Fitting an antibody to a TfoX N-terminal domain

A surface that mixes oily and charged side chains poses a chemical problem: a binder must cover the hydrocarbon without stranding the charges away from water. The site on this TfoX N-terminal domain-containing protein, from an unclassified Flavobacterium, is such a surface. Its largely helical face sets leucines and isoleucines among lysines and acidic residues.

Target sequence: MPFDENTYLRIKKLLILKGIEFVDKKMFGVIAFMLNDKMCFGVMKEQIMLRVLDENYEALLHKNHFHTMDFTGKIMKGFLLIEQEAFVSDLALSEILDYGIEFSINGVLKSKKNK

The binder is an antibody Fv with a heavy chain (HC) and a light chain (LC).

Starting sequences: VH: QVQLVESGPGLVQPSQSLSITCTVSGFSHSRYVTHWVRQSPGKGLEWLGVIAYKGYTFYNAAFISRLSITKDNSKSQVFFKMNSLQPNDTAVYYCDRRSVKRFGSDYWGQGTLVTVSA VL: DVLMTQSPLSLPVSLGDQASISCRSSQTRFKSIRLWMLEWYLQKPGQSPKLLIYKFSNLAYGVPDRFSGSGSGTDFTLKISRVEAEDLGVYYCFQNLSIGPTFGGGTKLEIK

Co-folded model of the target and the binder:
Amino acid sequence: MPFDENTYLRIKKLLILKGIEFVDKKMFGVIAFMLNDKMCFGVMKEQIMLRVLDENYEALLHKNHFHTMDFTGKIMKGFLLIEQEAFVSDLALSEILDYGIEFSINGVLKSKKNK
Amino acid sequence: QVQLVESGPGLVQPSQSLSITCTVSGFSHSRYVTHWVRQSPGKGLEWLGVIAYKGYTFYNAAFISRLSITKDNSKSQVFFKMNSLQPNDTAVYYCDRRSVKRFGSDYWGQGTLVTVSA
Amino acid sequence: DVLMTQSPLSLPVSLGDQASISCRSSQTRFKSIRLWMLEWYLQKPGQSPKLLIYKFSNLAYGVPDRFSGSGSGTDFTLKISRVEAEDLGVYYCFQNLSIGPTFGGGTKLEIK
Repeated sequence: MPFDENTYLRIKKLLILKGIEFVDKKMFGVIAFMLNDKMCFGVMKEQIMLRVLDENYEALLHKNHFHTMDFTGKIMKGFLLIEQEAFVSDLALSEILDYGIEFSINGVLKSKKNK
Repeated sequence: QVQLVESGPGLVQPSQSLSITCTVSGFSHSRYVTHWVRQSPGKGLEWLGVIAYKGYTFYNAAFISRLSITKDNSKSQVFFKMNSLQPNDTAVYYCDRRSVKRFGSDYWGQGTLVTVSA
Repeated sequence: DVLMTQSPLSLPVSLGDQASISCRSSQTRFKSIRLWMLEWYLQKPGQSPKLLIYKFSNLAYGVPDRFSGSGSGTDFTLKISRVEAEDLGVYYCFQNLSIGPTFGGGTKLEIK
């Protein structure tokens, strides 16, 4: 599997508890969770890919085990890769997901922004 | 048309296990969860746990060491088991089902009173 | 733990009055999730709880439009524009902001 199935199942369980509608989709070695038609988080190998609001991005990068994402050889601002050590507990995982859920509610996709 | 019925023992001795069956009829939604909630005079409503159609479960942390929720989809039944009951576990126990996809509708059983003798 | 504090504990009314019931969350982060995950339930005497409002302001199926919900920050309000006898009972708020979702302590709506 290109993604850790235990982490995937843990995310699904927490979204069920939170009462959040989602669609999971496979893409380029990631299983992504779509909330409000936005990709908000996913599982890549044993890491979580997380999309966050701009106001949260820099503070989260300072946390241990939170890293920039450079899927195409460029840093993707607003996206973080998070190592397993940061979400051992369900409380920690739940808080990580909350940042992505916040993006699903308030985030603006770049393809839909007026320029 | 949707009916949920809890069936339980009524009276339980201290330190014994509680088993309750929730039987569901008339529910047509393909994606759903079943919640368990209890109500006591001293604590009001307490959320205990949830099981989804696919069998994923999650439990309130205060109960996780003694709670198990399982199901039999072929019988439209959900099973609630809690170990090591004490008198403060006396409550009315409810099952509540709703679609994950369709917010705004829920279906509760009538509840079953469980008394743990003092 | 997220604490959901309801006020008042008891709200005596006359039929036809407006009623207003408050709920406050101890969780201060994730403003939009607090709104999205806030629900109100009514338990009439001798009955099971029933969902009234989800996502802080959306009426559940079959709930009359004399009910309304609002929220700002950590504070949430349920209002009834004209209380009817069928509205009497205990109102609970509920929020699932962590792995320990919680109900409020309840507000009893009752006749003066």

Numbering is sequential along each chain. Binder residues carry the label HC or LC, and unlabelled residues are the target's. All structures and outcomes are computed, with each effect judged by comparing modelled interfaces, and none is measured.

At the start, HC Tyr56 rests on Lys13 and Ile16. The first LC loop lies along the helix running from Asp90 to Asn106, where LC Arg29 forms a salt bridge with Glu95. The starting design is, for now, the best design so far.

The first step puts glycine in place of HC Lys101, and predicted affinity stays about level. The lysine only grazes Glu21, while the glycine makes a backbone-to-backbone hydrogen bond with Gly19. The new bond brings no clear benefit here, and the change is set aside.

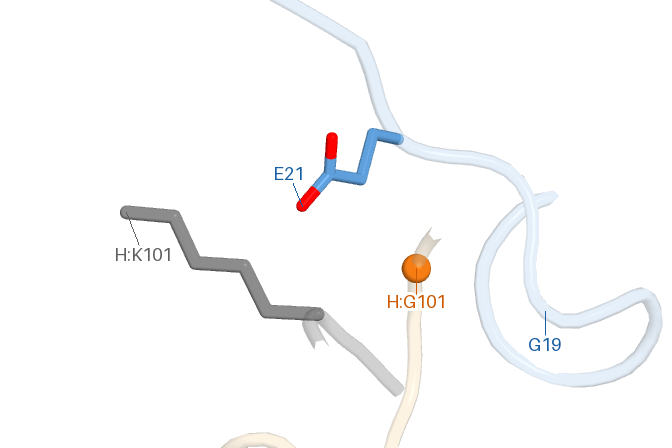
Glycine in place of HC Lys101 near Gly19 and Glu21, with the old side chain gray, the new residue orange and the target blue. The close-ups each come from a single predicted structure, whose polar contacts are dashed; some don't hold up in repeat predictions, and the text doesn't count them.

The next step combines glycine in place of HC Val33, proline in place of HC Phe58, tyrosine in place of LC Arg29 and valine in place of LC Phe30. Predicted affinity falls, and the complex cannot be modelled reliably. The old LC residues supply the Glu95 salt bridge and packing on Asp98 and Tyr99, while the HC pair only brush Ile16 and Leu17. No single change can be blamed, and none is kept.

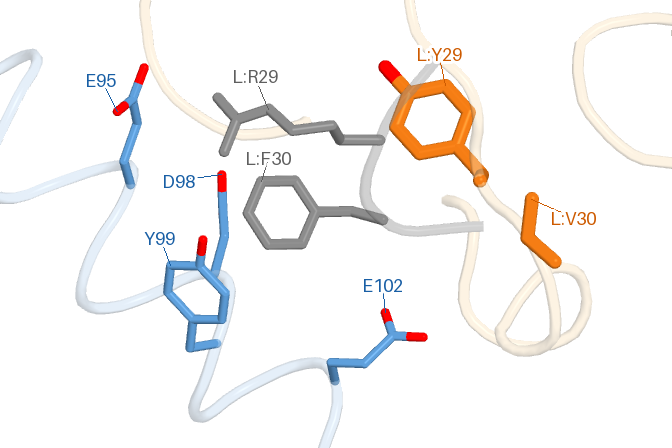
Valine in place of LC Phe30 and tyrosine in place of LC Arg29, overlaid on the earlier pose beside Glu95, Asp98 and Tyr99.

With lysine in place of LC Ile99, in the third LC loop, predicted affinity falls and the binding position becomes uncertain. The isoleucine packs against Leu91, a nonpolar neighbour that probably offers little to a charged amine. The isoleucine stays.

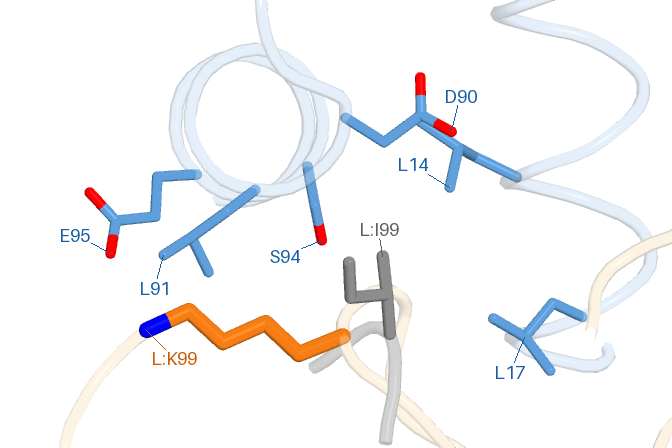
Lysine in place of LC Ile99, overlaid on the earlier pose near Leu17, Asp90 and Leu91.

Tryptophan in place of LC Phe30 leaves predicted affinity much the same. The larger ring keeps Tyr99 but trades Asp98 for Glu95. Elsewhere HC Phe103 gains Ile20 and LC Ser32 leaves Ile105. The contacts seem merely redistributed, and phenylalanine remains.

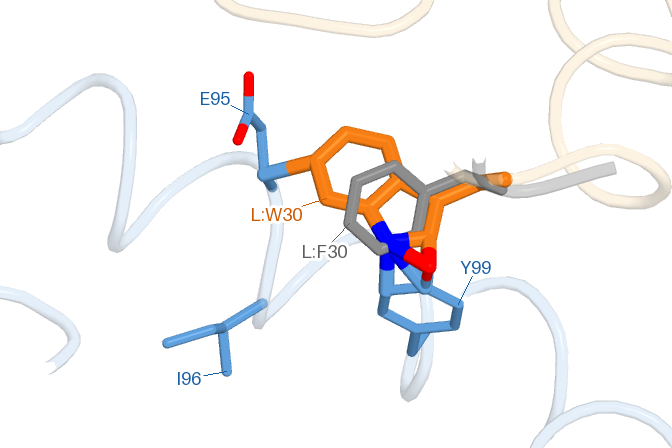
Tryptophan in place of LC Phe30 beside Glu95 and Tyr99.

Leucine in place of LC Ile33 makes predicted affinity rise sharply. The isoleucine packs on Asp98 and Ile101; the leucine keeps Asp98 and adds a backbone hydrogen bond to Glu102. HC Val50 also reaches Leu17, while LC Trp36 leaves Ile101. These isomers differ in shape, and moving the branch away from the backbone may let the loop settle against the acidic side chain. This becomes the best design so far.

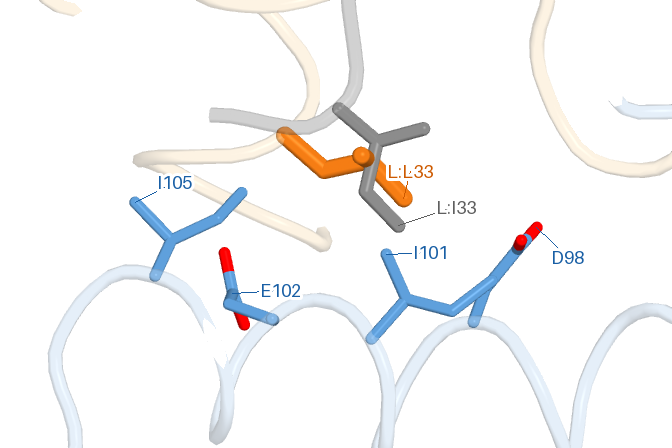
Leucine in place of LC Ile33 among Asp98, Ile101, Glu102 and Ile105.

The following step puts isoleucine back in place of LC Leu33 and methionine in place of LC Ser98. Predicted affinity falls steeply. The isoleucine touches Asp98, Ile101 and Glu102 but lacks the backbone bond, and the methionine gives up the serine's hydrogen bonds to Asp98 to lean on Lys18. The previous step suggests that the reversal explains much of the loss, though methionine may contribute. Both are dropped.

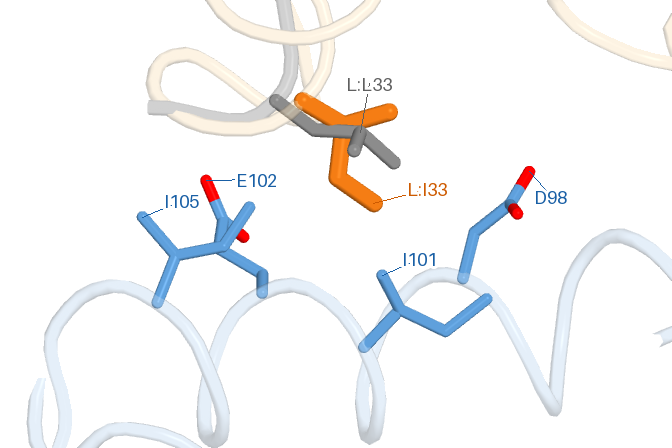
Isoleucine in place of LC Leu33 beside Asp98, Ile101 and Glu102.

Threonine in place of HC Phe58, together with leucine in place of LC Phe30, hardly moves predicted affinity. Either residue at HC position 58 only skims Leu17. LC Leu30 retains Asp98 and Tyr99 and adds Glu102, and LC Ile99 reaches Asp90, but LC Arg29 loses its salt bridge. Gains and losses may cancel, and the pair is not kept.

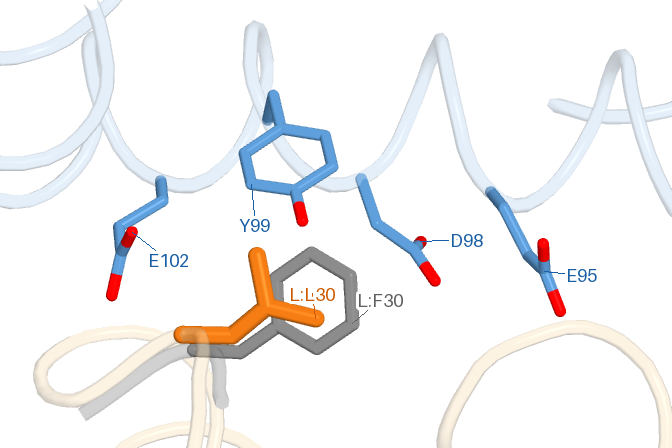
Leucine in place of LC Phe30 against Asp98, Tyr99 and Glu102.

When glycine goes in place of LC Leu33, predicted affinity falls a long way and no dependable complex emerges. Glycine still has a backbone that could bond to Glu102, but it cannot pack on Asp98 as leucine does, and it makes a loop more flexible. The leucine, which stays, probably helps hold that backbone in position.

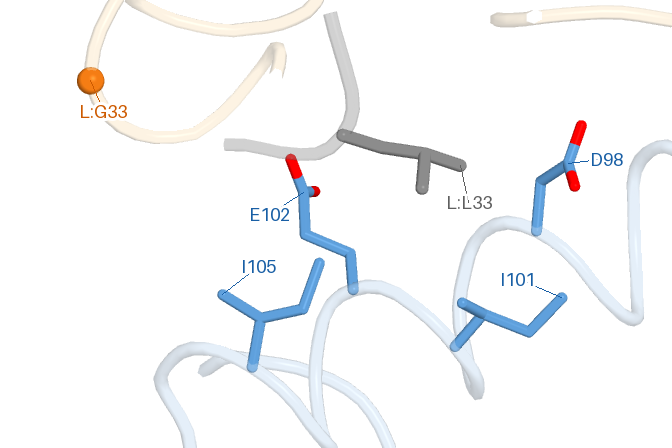
Glycine in place of LC Leu33, overlaid on the earlier pose near Asp98 and Glu102.

Predicted affinity rises with leucine in place of HC Val33, in the first HC loop. Valine scarcely reaches Ile16, whereas leucine packs on Leu17, which HC Val50 no longer touches. The longer nonpolar side chain appears to cover this oily patch better, and the variant becomes the best design so far.

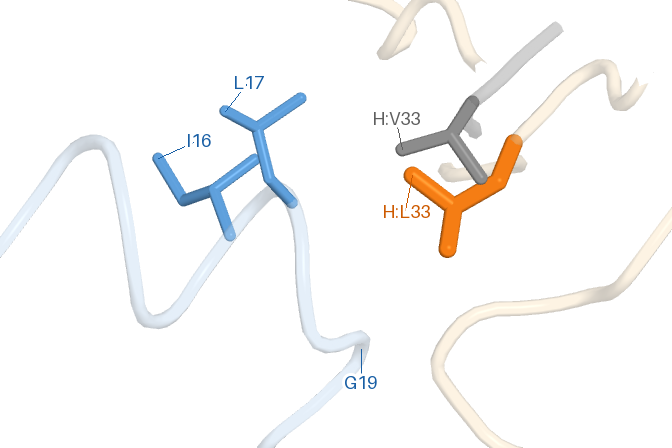
Leucine in place of HC Val33 near Ile16 and Leu17.

Another step brings serine in place of HC Leu33, methionine in place of HC Thr57, valine in place of LC Phe30 and methionine in place of LC Leu33. Predicted affinity falls heavily, leaving no trustworthy model of the complex. HC Thr57 only grazes Leu17, but the other replaced residues pack on Leu17, Asp98, Tyr99 and Ile105. Disturbing both chains' footholds at once may be too much, although the effects cannot be separated. All are discarded.

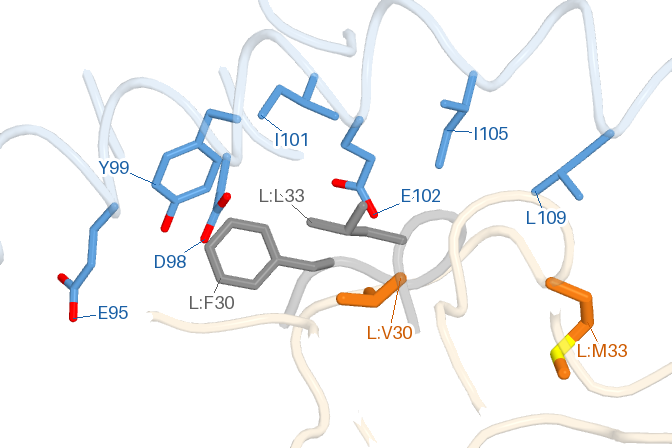
Valine in place of LC Phe30 and methionine in place of LC Leu33, overlaid on the earlier pose along Asp98, Tyr99, Glu102 and Ile105.

With glycine in place of HC Lys101 and lysine in place of LC Ser32, predicted affinity rises. The glycine again bonds to the Gly19 backbone. LC Lys32 keeps the serine's backbone bond to Glu102 and its packing on Glu102 and Ile105, and lies against Asn106 where the serine made a hydrogen bond. LC Leu33 now packs on Glu102 too. Glycine alone did little in the starting design, so the lysine may matter more, its charge suiting an acidic neighbourhood, but it is never tested alone. Both enter the best design so far.

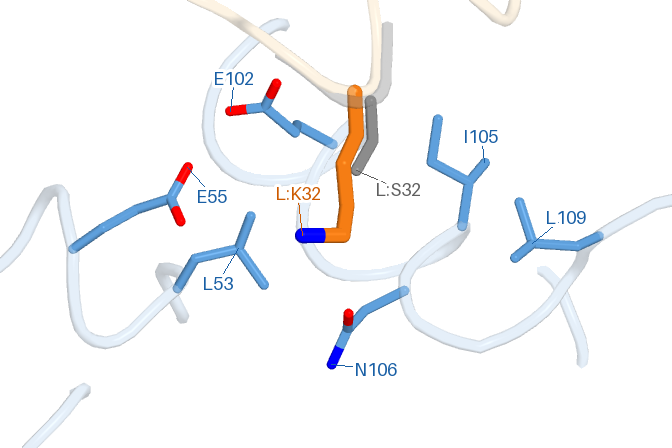
Lysine in place of LC Ser32 beside Glu102, Ile105 and Asn106.

Lysine in place of HC Tyr56, paired with methionine in place of LC Arg29, makes predicted affinity fall sharply. The tyrosine spans Lys13, Ile16 and Leu17, but the lysine retains only Leu17, and HC Tyr53, HC Lys54 and HC Phe58 lose their packing as well. Neutral methionine cannot replace the arginine's salt bridge to Glu95 or its hydrogen bond to Tyr99. Either loss could be responsible, and neither change is kept.

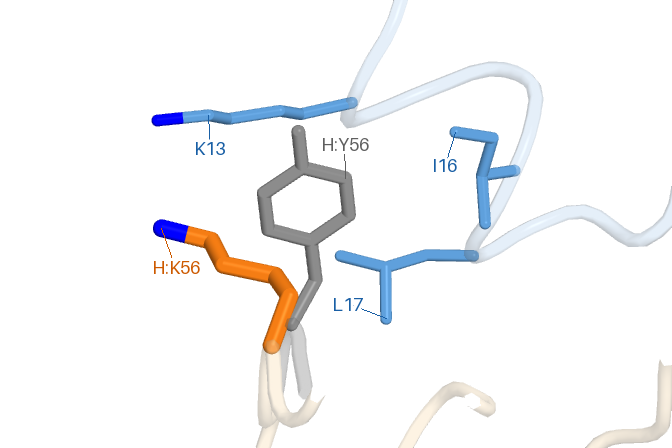
Lysine in place of HC Tyr56 near Lys13, Ile16 and Leu17.

Next come tryptophan in place of HC Tyr53 and isoleucine in place of LC Arg29, and predicted affinity falls by a wide margin. The tryptophan only brushes Ile16, on which the tyrosine packs, and the isoleucine finds no lasting partner. The binder shifts, gaining contacts to Leu17 and Lys18 while LC Phe30, LC Lys31 and LC Lys32 lose their hold on Glu102. The arginine may help position this loop, but the tryptophan could also drive the shift. Both are set aside.

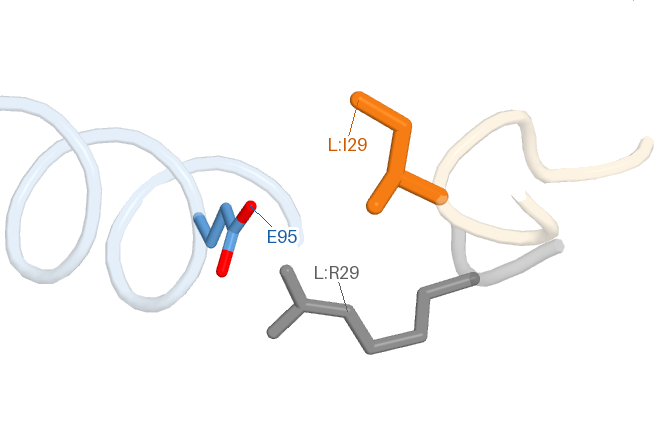
Isoleucine in place of LC Arg29 near Glu95, with the old binder overlaid on the new pose.

Phenylalanine in place of LC Ser98 has little effect on predicted affinity. The serine's hydrogen bond to Asp98 gives way to glancing contact with Lys18, Ser94 and Asp98, which suggests that the bond is dispensable. Serine is retained.

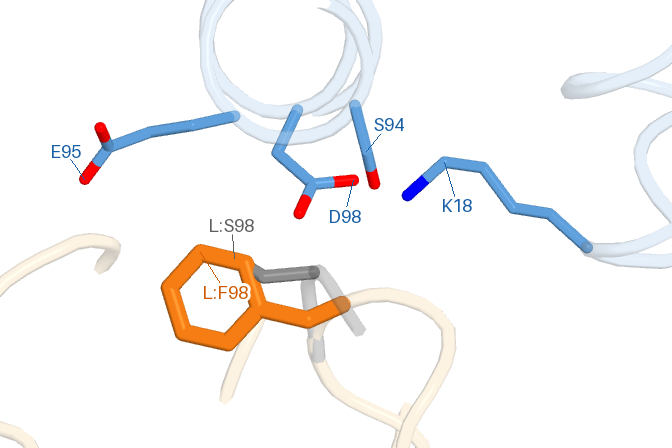
Phenylalanine in place of LC Ser98 among Lys18, Ser94 and Asp98.

A further step introduces threonine in place of HC Ser28, leucine in place of HC Phe58, glycine in place of LC Asn96 and phenylalanine in place of LC Pro101. Predicted affinity rises. HC Leu58 packs on Leu17 as its predecessor does, and HC position 28 stays clear of the target. LC position 96 loses a faint contact with Lys18, while LC Phe101 newly skims Leu17 and Lys18. These small differences do not explain the gain. It may be indirect, since LC Arg34 now forms a salt bridge with Asp98 and LC Leu33 packs on Ile101. The whole group joins the best design so far.

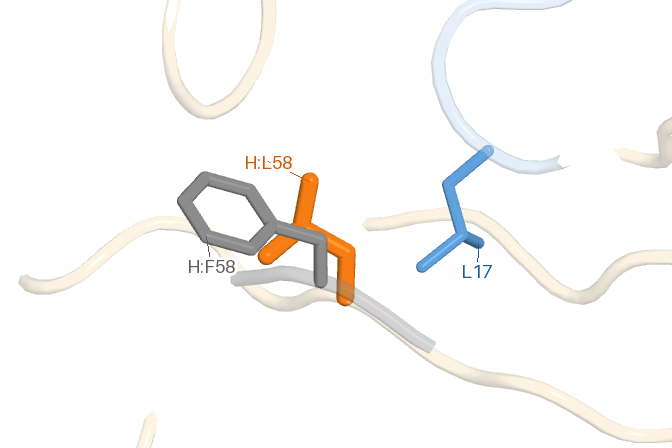
Leucine in place of HC Phe58 beside Leu17.

With alanine in place of LC Ser98, predicted affinity is essentially unchanged. The side-chain bond to Asp98 disappears, but backbone bonds to Lys18 and Ser94 persist. The hydroxyl again seems to add little, and the change is not adopted.

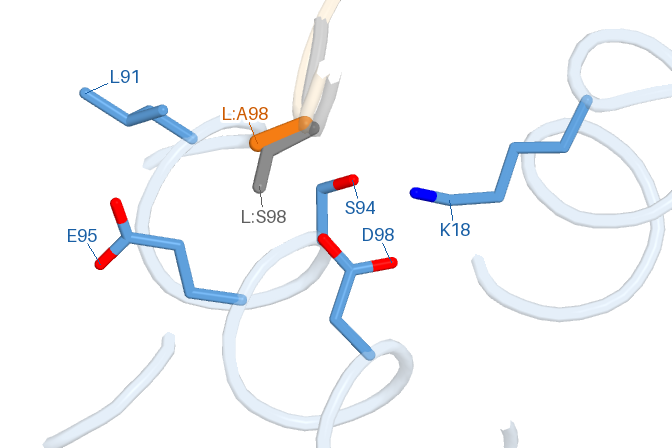
Alanine in place of LC Ser98 near Lys18, Ser94 and Asp98.

The best design overall therefore carries HC Thr28, HC Leu33, HC Leu58 and HC Gly101, with LC Lys32, LC Leu33, LC Gly96 and LC Phe101. Its interface is modelled with confidence, and its predicted affinity is far above that of the start.

Final sequences: VH: QVQLVESGPGLVQPSQSLSITCTVSGFTHSRYLTHWVRQSPGKGLEWLGVIAYKGYTLYNAAFISRLSITKDNSKSQVFFKMNSLQPNDTAVYYCDRRSVGRFGSDYWGQGTLVTVSA VL: DVLMTQSPLSLPVSLGDQASISCRSSQTRFKKLRLWMLEWYLQKPGQSPKLLIYKFSNLAYGVPDRFSGSGSGTDFTLKISRVEAEDLGVYYCFQGLSIGFTFGGGTKLEIK

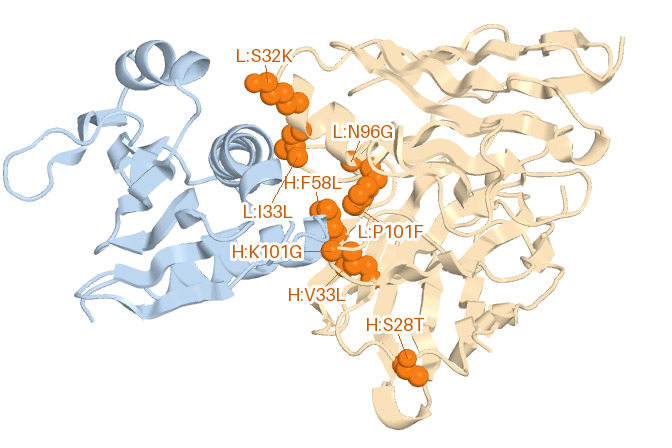
The whole final complex, with the target pale blue, the binder pale orange and the side chains that differ from the start as orange spheres.

For this target, the predictions favor a first LC loop that offers backbone hydrogen bonds to Glu102 from LC positions 31 to 33. The clearest preference is for leucine at LC position 33, packed against Asp98, Ile101 and Glu102; isoleucine and glycine do much worse. Around it, the best model sets LC Arg29 against Glu95, LC Arg34 against Asp98 and LC Lys32 against Glu102 and Asn106, though none is tested singly. LC position 30 accepts large nonpolar side chains over Tyr99, and LC Trp36 covers Ile20 and Ile105.

On the oily patch at Ile16 and Leu17, the best model uses HC Tyr53, HC Tyr56 and HC Leu58, with HC Gly101 bonding to Gly19 nearby. Leucine is favored over valine at HC position 33, although its contact with Leu17 is not evident in the final model. LC position 98 tolerates serine, alanine or phenylalanine, whereas LC position 99, against Leu91, favors isoleucine over charged lysine. The predictions also warn against combinations that replace LC Arg29 along with the second HC loop's aromatic residues, or that shrink packing side chains on both chains at once.